# Reviewing a minibinder against a DUF1836 domain-containing protein

The surface this binder covers is a mixed patch of helix and loop on a DUF1836 domain-containing protein from Eubacteriales, with nonpolar side chains lying among polar and charged ones. The binder is a helical miniprotein of 83 residues. All structures and outcomes here come from a computational model and are plausible predictions that no experiment has checked.

Target sequence: MILRIEDPMVPGTKLRKADVDNATGKEFLRKVFFVSDGVMLTQIREVSGIDGSTLQNWTQRGWVANAKLRKYNIDQVAHILIINMLRSCMQLDRIAFLVRYINGSVVDRSDDIIPDADLYDYICRTIEKLNHAEIADEGKLRAIIREVTADYEEKIEGATLRLHNALEIIVLAYCAAQIRRVSGELVDRLMQENPDVIDLA

Starting binder: DERRREFRRLMSSIFRLMIKLFFAVHRNGSEEEREEVEALNREFEARLERADEKDERGELTDDDLEDLRRMERRLEELLREQR

Structure prediction before any mutation:
């Protein structure tokens, strides 16, 4: 059984869903990023909460492509938000594997199975349907993934299986991050209510 | 360094205010108000992009910073009118 905990934020961002009229996925990306020919670093930092030194480190490690003419396209933004979802609960070597498993090299996009903006959209739609499901377990998650990806057109043999595997992992990692957040908030509350416990050390 | 820090603060503040204003108007505004804010946001993003290009080339001036401060104040005023 997958434990469900509501996240007030748009996945991968520090923006509250209530503040963006509950927009998610590609609708969210389109509405928040107005510039038709690219997204500035400052816009990404403000939306995601990722600092510039962290993005620089990711670029140096090959996880994120360099900006072109100081701009990021929508697929690069989506890619960054997906990594941001994973980094709170997944070790670097596993993130590196997953990035390559989904779309191969960041430099060579010829083997990509899905644009990152479309991947982000599938992630957000899967999370939304899972949150509204009466039963949440691995079978239900897999059924929702099949439903959400029903319009996906497989151009490379095995691409649909790779997509489904990646979606399951990413959504499970998202759920784990929400559970960890809630448990931390509960500890924080107990610390505020019981300051004398710290003094016993 | 101090000018650079102020530039970064202004850029971040302006973008955050633009997001807040966009969604406030889309939640509570008329079709006309939504169109006006969308047009304003496109104008401001173009001005922010030009300022960012100047900063990269080391050509940012005190007048450019003051223009950004006026943009910030304008957005703050519009957001207060929505509340």
């Amino acid at each position: 059984m997958i434990l469900r905990i509501e996240d007030p934020m748009v996945p991968g961002t520090k923006l509250r869903k209530a503040d963006v009229d509950n927009a998610t996925g590609k609708e969210f990306l389109r509405k928040v990023f107005f510039v038709s020919d690219g997204v500035m670093l400052t816009q990404i930092r403000e939306v995601s909460g990722i600092d510039g030194s962290t993005l620089q480190n990711w670029t140096q490690r090959g996880w994120v492509a360099n900006a072109k003419l100081r701009k990021y396209n929508i697929d690069q933004v989506a890619h960054i938000l997906i990594i941001n979802m994973l980094r709170s609960c997944m070790q670097l070597d596993r993130i590196a594997f997953l990035v390559r498993y989904i779309n191969g090299s960041v430099v060579d996009r010829s083997d990509d199975i899905i644009p990152d903006a479309d991947l982000y959209d599938y992630i957000c739609r899967t999370i939304e349907k899972l949150n509204h499901a009466e039963i949440a377990d691995e079978g239900k998650l897999r059924a929702i993934i099949r439903e959400v990806t029903a319009d996906y057109e497989e151009k490379i043999e095995g691409a649909t299986l790779r997509l489904h595997n990646a979606l399951e992992i990413i959504v499970l990692a998202y759920c784990a991050a929400q559970i960890r957040r809630v448990s931390g908030e509960l500890v924080d509350r107990l610390m505020q209510e019981n300051p004398d416990v710290i003094d016993l050390a | 360094d101090e000018r650079r820090r102020e530039f970064r603060r202004l850029m971040s503040s302006i973008f955050r205010l633009m997001i807040k204003l966009f969604f406030a108007v889309h939640r509570n505004g008329s079709e006309e108000e939504r169109e006006e804010v969308e047009a304003l946001n496109r104008e401001f993003e173009a001005r922010l992009e030009r300022a960012d290009e100047k900063d990269e080339r080391g050509e940012l001036t005190d007048d450019d910073l003051e223009d950004l401060r006026r943009m910030e104040r304008r957005l703050e005023e519009l957001l207060r009118e929505q509340r």

The target's helices contribute V20, K31, V32, T42, Q43, E46 and V47 to the site, and its loops contribute L15, D21, F34, V35, S36, M40, R70 and K71. At the start, the binder's first helix lies mainly against the helical residues, while its second runs past F34 and V35 toward R70 and K71.

All substitutions are in the binder. Each mutant is built on and compared with the reference, the best design up to that point.

## 1. Positions 19, 30 and 41

I19->R/S30->T/N41->L is expected to be a much stronger binder than the starting design. Binder I19 rests against target V32. Arginine keeps that contact, reaches target L15 and forms a salt bridge with target E46, while binder S12 loses its hydrogen bond to E46. A long hydrocarbon stem with a positive tip seems well suited to a spot where nonpolar residues border an acid.

Binder L41 lies against target F34 as the asparagine does, but offers the ring a fully nonpolar partner. Loop position 30 makes no lasting contact with either side chain. Positions 19 and 41 are the likely sources of the gain, though their shares cannot be separated. All three substitutions enter the reference.

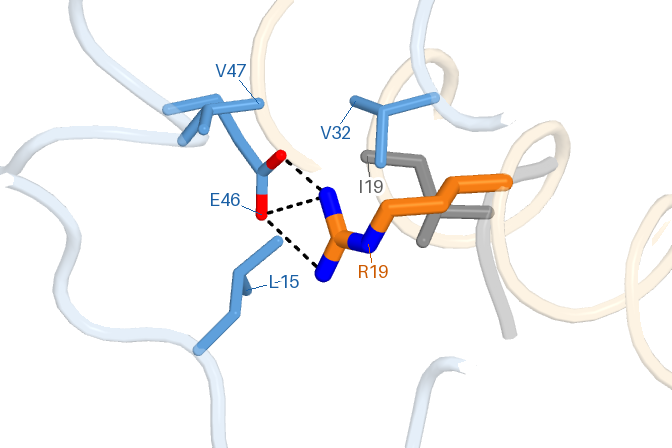
Binder I19->R beside target L15, V32, E46 and V47, with the old side chain in gray, the new one in orange and the target's residues in blue. Each close-up shows one of several predicted models, with close polar atoms joined by dashes; a bond that most other predictions lack is treated as absent in the text.

## 2. Positions 22, 45 and 56

With F22->G/E45->Y/E56->D, computed binding is about level. Glycine gives up the contacts of binder F22 with target K31 and F34. At position 45, glutamate touches target V35, whereas tyrosine lies against M40 and hydrogen bonds to Q43 and the backbone of G38 and M40. Binder D56 keeps the salt bridge to target R70, and binder R16 loses its packing against target E46.

A gain at 45 may be offsetting a loss at 22, but this mutant alone cannot establish that. The reference is unchanged.

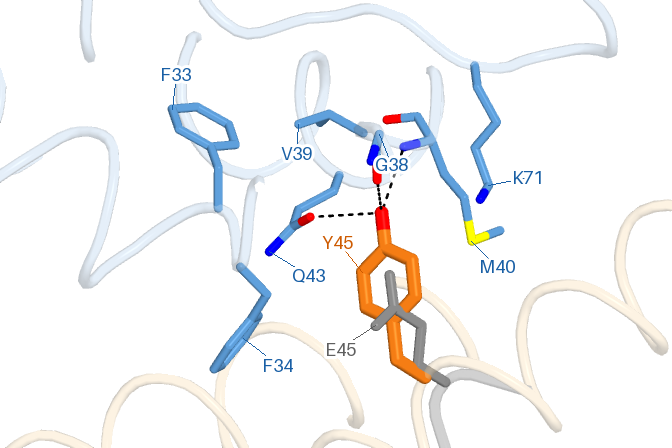
Binder E45->Y with target F33, F34, G38, V39, M40, Q43 and K71.

## 3. Positions 19, 38 and 41

R19->W/E38->A/L41->Y is far less likely to bind, by the model. Tryptophan still touches target L15 and V32 and adds V47, but cannot form the salt bridge with E46. Tyrosine at 41 leaves target F34 for V35 and a hydrogen bond to Q43. Position 38 only grazes the target, at F34 before and V35 after.

Elsewhere, binder S12 and E45 gain hydrogen bonds to target E46 and S36 respectively, while binder R16 and E45 lose their packing. The new contacts probably fail to replace the charge pair at 19 and the leucine against F34, although no single substitution can be blamed. None is kept.

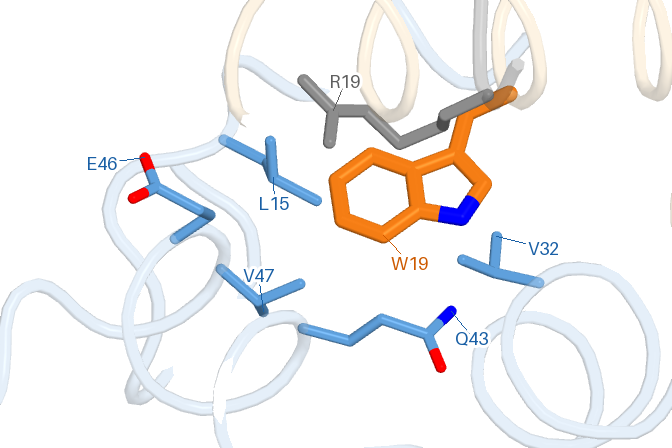
Binder R19->W with target L15, V32, Q43, E46 and V47.

## 4. Position 45

E45->F is computed to be favorable. The glutamate packs only against target V35, while phenylalanine spreads across V35, S36 and M40. The ring likely covers this largely nonpolar loop surface better, and avoids holding a charge against it. The result also supports the idea that tyrosine compensates for a loss in mutant 2. F45 joins R19, T30 and L41 in the reference.

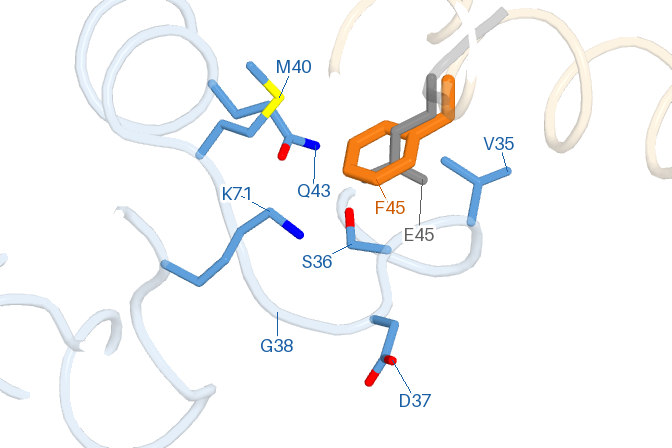
Binder E45->F with target V35, S36, D37, G38, M40, Q43 and K71.

## 5. Position 53

E53->A is predicted to be harmless, with no gain either. Neither side chain at this second-helix position holds a contact with the target, so removing the charge appears to cost the interface little. The reference keeps E53.

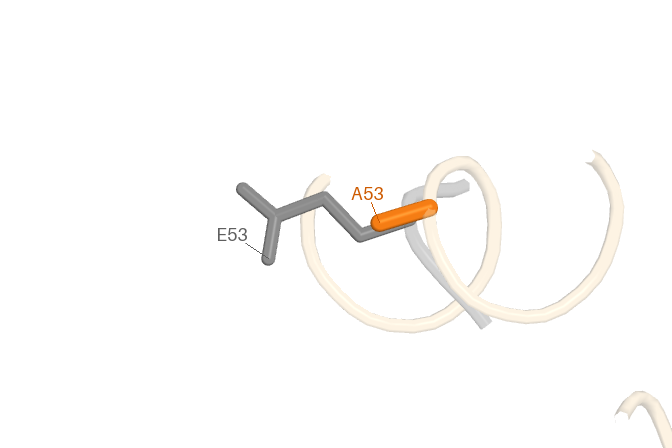
Binder E53->A, with no target residue near enough to draw.

## 6. Position 25

V25->A leaves computed binding essentially where it is. This position belongs to the first helix, but neither valine nor alanine engages the target. The model tolerates the smaller side chain, and the substitution is not carried forward.

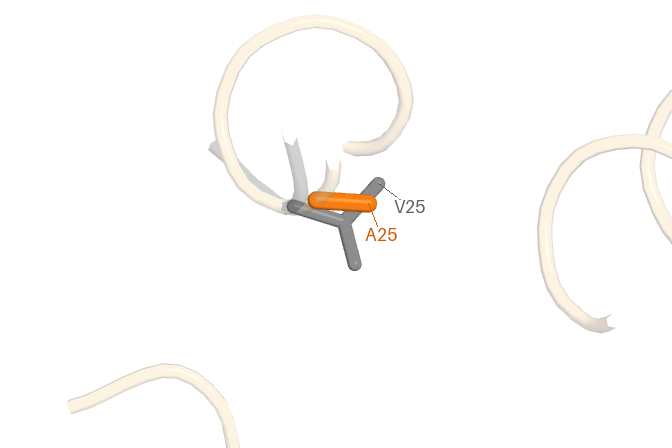
Binder V25->A, which has no target residue close enough to show.

## 7. Position 1

D1->S is expected to bind about as well as the reference. The binder's N-terminal residue has no stable target partner before or after, which probably explains why its charge makes little difference. D1 stays.

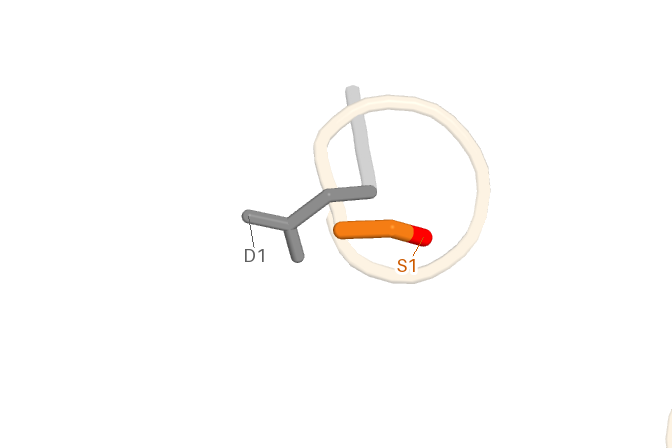
Binder D1->S, with no target residue within drawing range.

## 8. Positions 12, 53 and 56

S12->T/E53->A/E56->D is computed to be neutral. Binder S12 only brushes target T42 and E46, whereas threonine, with its extra methyl group, packs against E46. A53 comes into faint contact with target R70, and D56 preserves the glutamate's packing and salt bridge with that arginine. These small adjustments at the ends of the interface bring no net predicted benefit and are set aside.

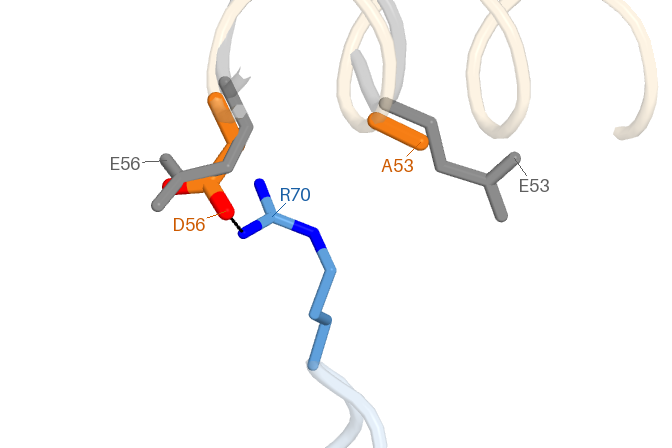
Binder E56->D and E53->A beside target R70.

## 9. Position 31

The model finds E31->P about as likely to bind as the reference. Binder position 31 has no persistent target contact with either residue. Proline usually disrupts a helix, but this site is at the start of the second helix, where its missing backbone hydrogen is more easily accommodated. The reference retains glutamate.

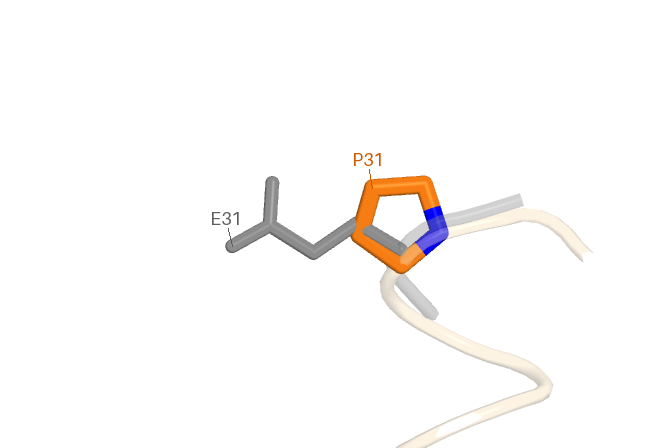
Binder E31->P, with no target residue nearby to draw.

## 10. Position 82

Q82->M makes no appreciable difference to computed binding. Near the end of the binder's third helix, neither glutamine nor methionine settles against the target, so the more nonpolar side chain has no target surface to cover. It is not adopted.

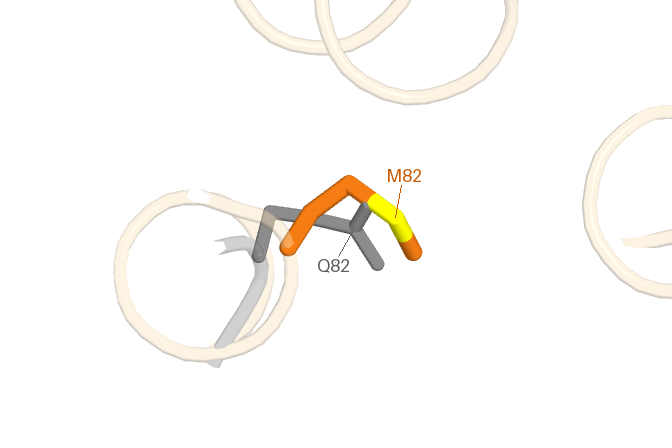
Binder Q82->M, too far from the target for any of its residues to be drawn.

## 11. Position 56

On its own, E56->D is predicted to be harmless but no improvement. Aspartate is a methylene shorter, yet it still packs against target R70 and forms the salt bridge. The long, flexible arginine can presumably meet either acid. E56 remains in the reference.

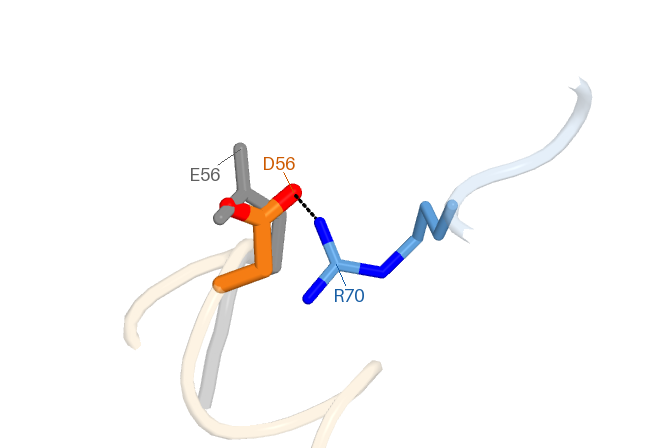
Binder E56->D next to target R70.

## 12. Positions 11, 15 and 42

Computed binding goes down sharply with M11->F/F15->L/R42->Y. Binder F11 presses against target M40 and T42, which methionine only skims. However, binder F15 covers target M40, T42 and Q43, and leucine keeps only Q43 of these while adding E46. Binder R42 lies against target F34 and V35, which tyrosine hardly reaches.

Binder R16 and E38 also lose their packing on target E46 and F34 respectively. Binder E49 gains contact with target M40, and binder E53 a salt bridge with target R70. Poorer coverage at 15 and 42 plausibly outweighs these peripheral gains, though the effects are not isolated. The reference stands.

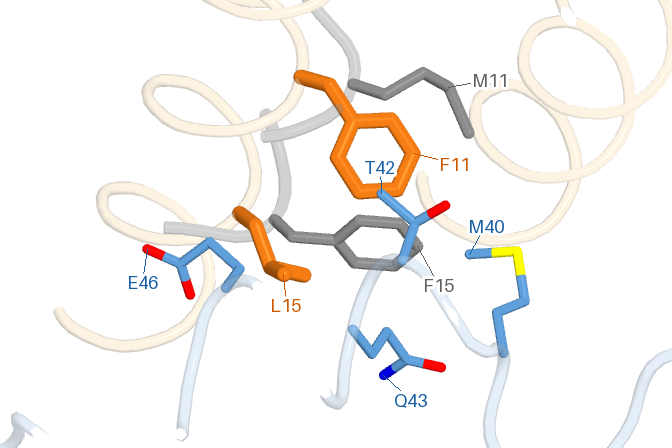
Binder F15->L and M11->F with target M40, T42, Q43 and E46.

## 13. Positions 11, 16 and 38

M11->S/R16->W/E38->A is expected to be a much weaker binder. The model cannot place it on the target with confidence, so its contacts are unknown. In the reference, binder M11 lightly touches target M40 and T42, binder R16 lies against target E46, and binder E38 against target F34.

Replacing a flexible positive residue beside E46 with a bulky ring could be costly, as could shortening the other side chains. E38->A also appears in mutant 3, but never alone, so its role is unresolved. The mutant is dropped.

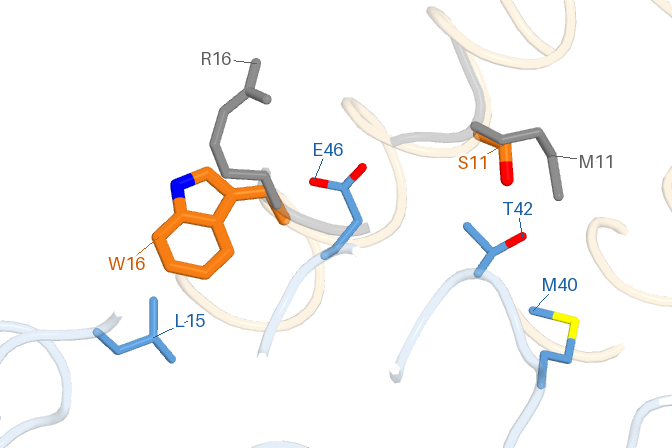
Binder R16->W and M11->S with target L15, M40, T42 and E46.

## 14. Positions 12, 22 and 56

S12->T/F22->G/E56->D is computed to be unfavorable. As before, binder T12 gains packing on target E46 and binder D56 maintains the bridge to target R70. Glycine again removes binder F22's contacts with target K31 and F34.

Since T12 and D56 are tolerated together in mutant 8, F22->G is the likely cause. It strips away an aromatic contact and may also loosen the first helix. Mutant 2 carries it without a net loss, but there it comes with a ring at 45 that its reference lacks. Nothing is carried forward.

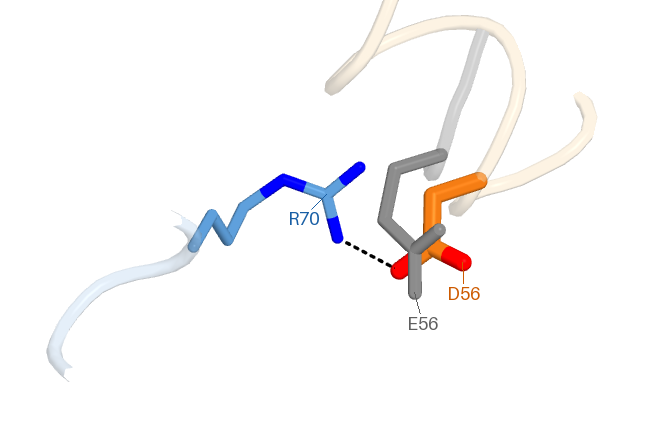
Binder E56->D and target R70.

## 15. Position 41

L41->D is predicted to be very harmful. Leucine rests against target F34, while aspartate holds no contact with the target. A short, charged side chain is a poor partner for an aromatic face, and shedding its water there would likely be costly.

The change also reaches the first helix. Binder F15 shifts from target M40 and T42 toward E46 and V47, binder M11 settles on target M40, and binder R19 loses target L15. This suggests that L41 helps set the position of the whole binder. Leucine stays.

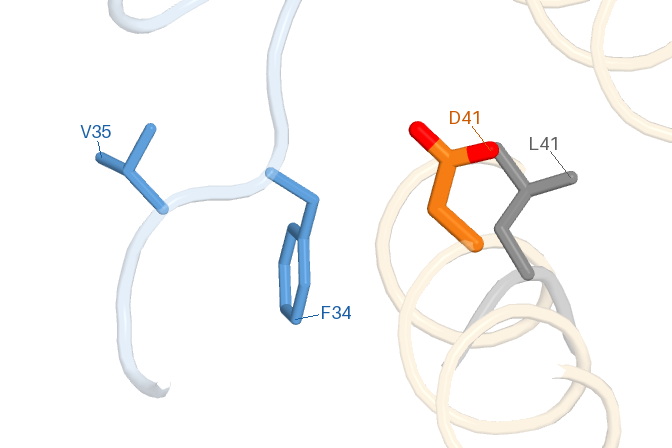
Binder L41->D beside target F34 and V35.

## 16. Positions 15, 19 and 22

By the model, F15->A/R19->K/F22->L is much less likely to bind, and no reliable bound arrangement emerges. Alanine removes the ring that covers target M40, T42 and Q43. Lysine keeps a positive charge but may not reproduce arginine's fit against target L15, V32 and E46. Leucine offers target K31 and F34 less surface than phenylalanine. Altering these neighboring anchors together probably undermines the first helix's hold, but their individual effects are unknown. The reference is retained.

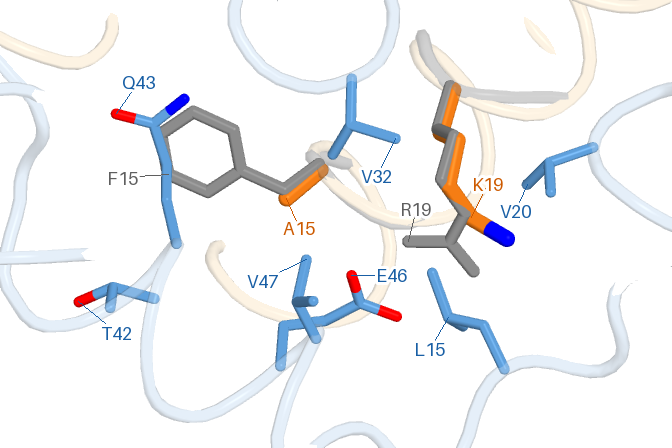
Binder R19->K and F15->A, laid onto the reference's pose, with target L15, V20, V32, T42, Q43, E46 and V47.

## The best design and what the target wants

The best design is mutant 4, which carries I19->R/S30->T/N41->L/E45->F. It is expected to be a much stronger binder than the start, and its interface is modelled with confidence.

Final binder: DERRREFRRLMSSIFRLMRKLFFAVHRNGTEEEREEVEALLREFFARLERADEKDERGELTDDDLEDLRRMERRLEELLREQR

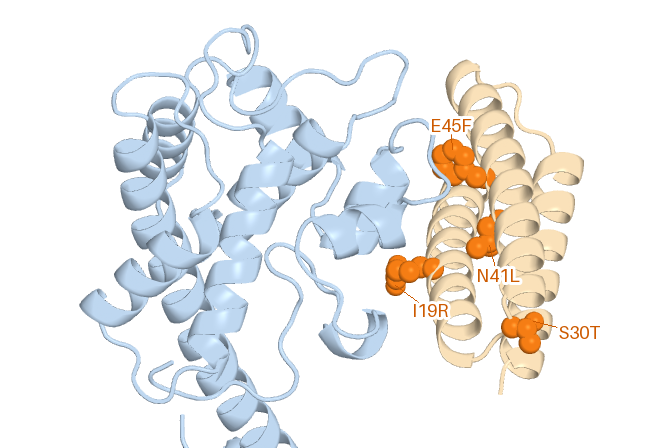
The whole final complex, with the target in pale blue, the binder in pale orange and the side chains that differ from the start as orange spheres.

The predictions favor nonpolar coverage of the target's loop surface from the binder's second helix. The clearest evidence comes from single substitutions: leucine at 41 against target F34 is far preferable to aspartate, and phenylalanine at 45 over target V35, S36 and M40 is preferable to glutamate. Binder E38 and R42 add packing around target F34.

On the first helix, the predictions favor phenylalanine at 15 over target M40, T42 and Q43, and at 22 against target K31 and F34. Between them they favor arginine at 19, which pairs with target E46 while covering L15 and V32, with binder R16 alongside E46. These preferences rest on combined substitutions and are less certain.

Binder F23 covers target V20, D21, K31 and V32. At the edges, binder R27 pairs with target D21, binder E49 with target K71, and binder D52 and E56 with target R70. Of these positions only 56 is varied, and either acid serves there.

The predictions argue against an acid at 41, removing the rings at 15 or 22, and exchanging the arginines at 16, 19 or 42 for aromatic residues, although only the first is tested alone. The substitutions tried at binder positions 1, 25, 31, 53 and 82, which make little or no target contact, are tolerated but offer no computed gain.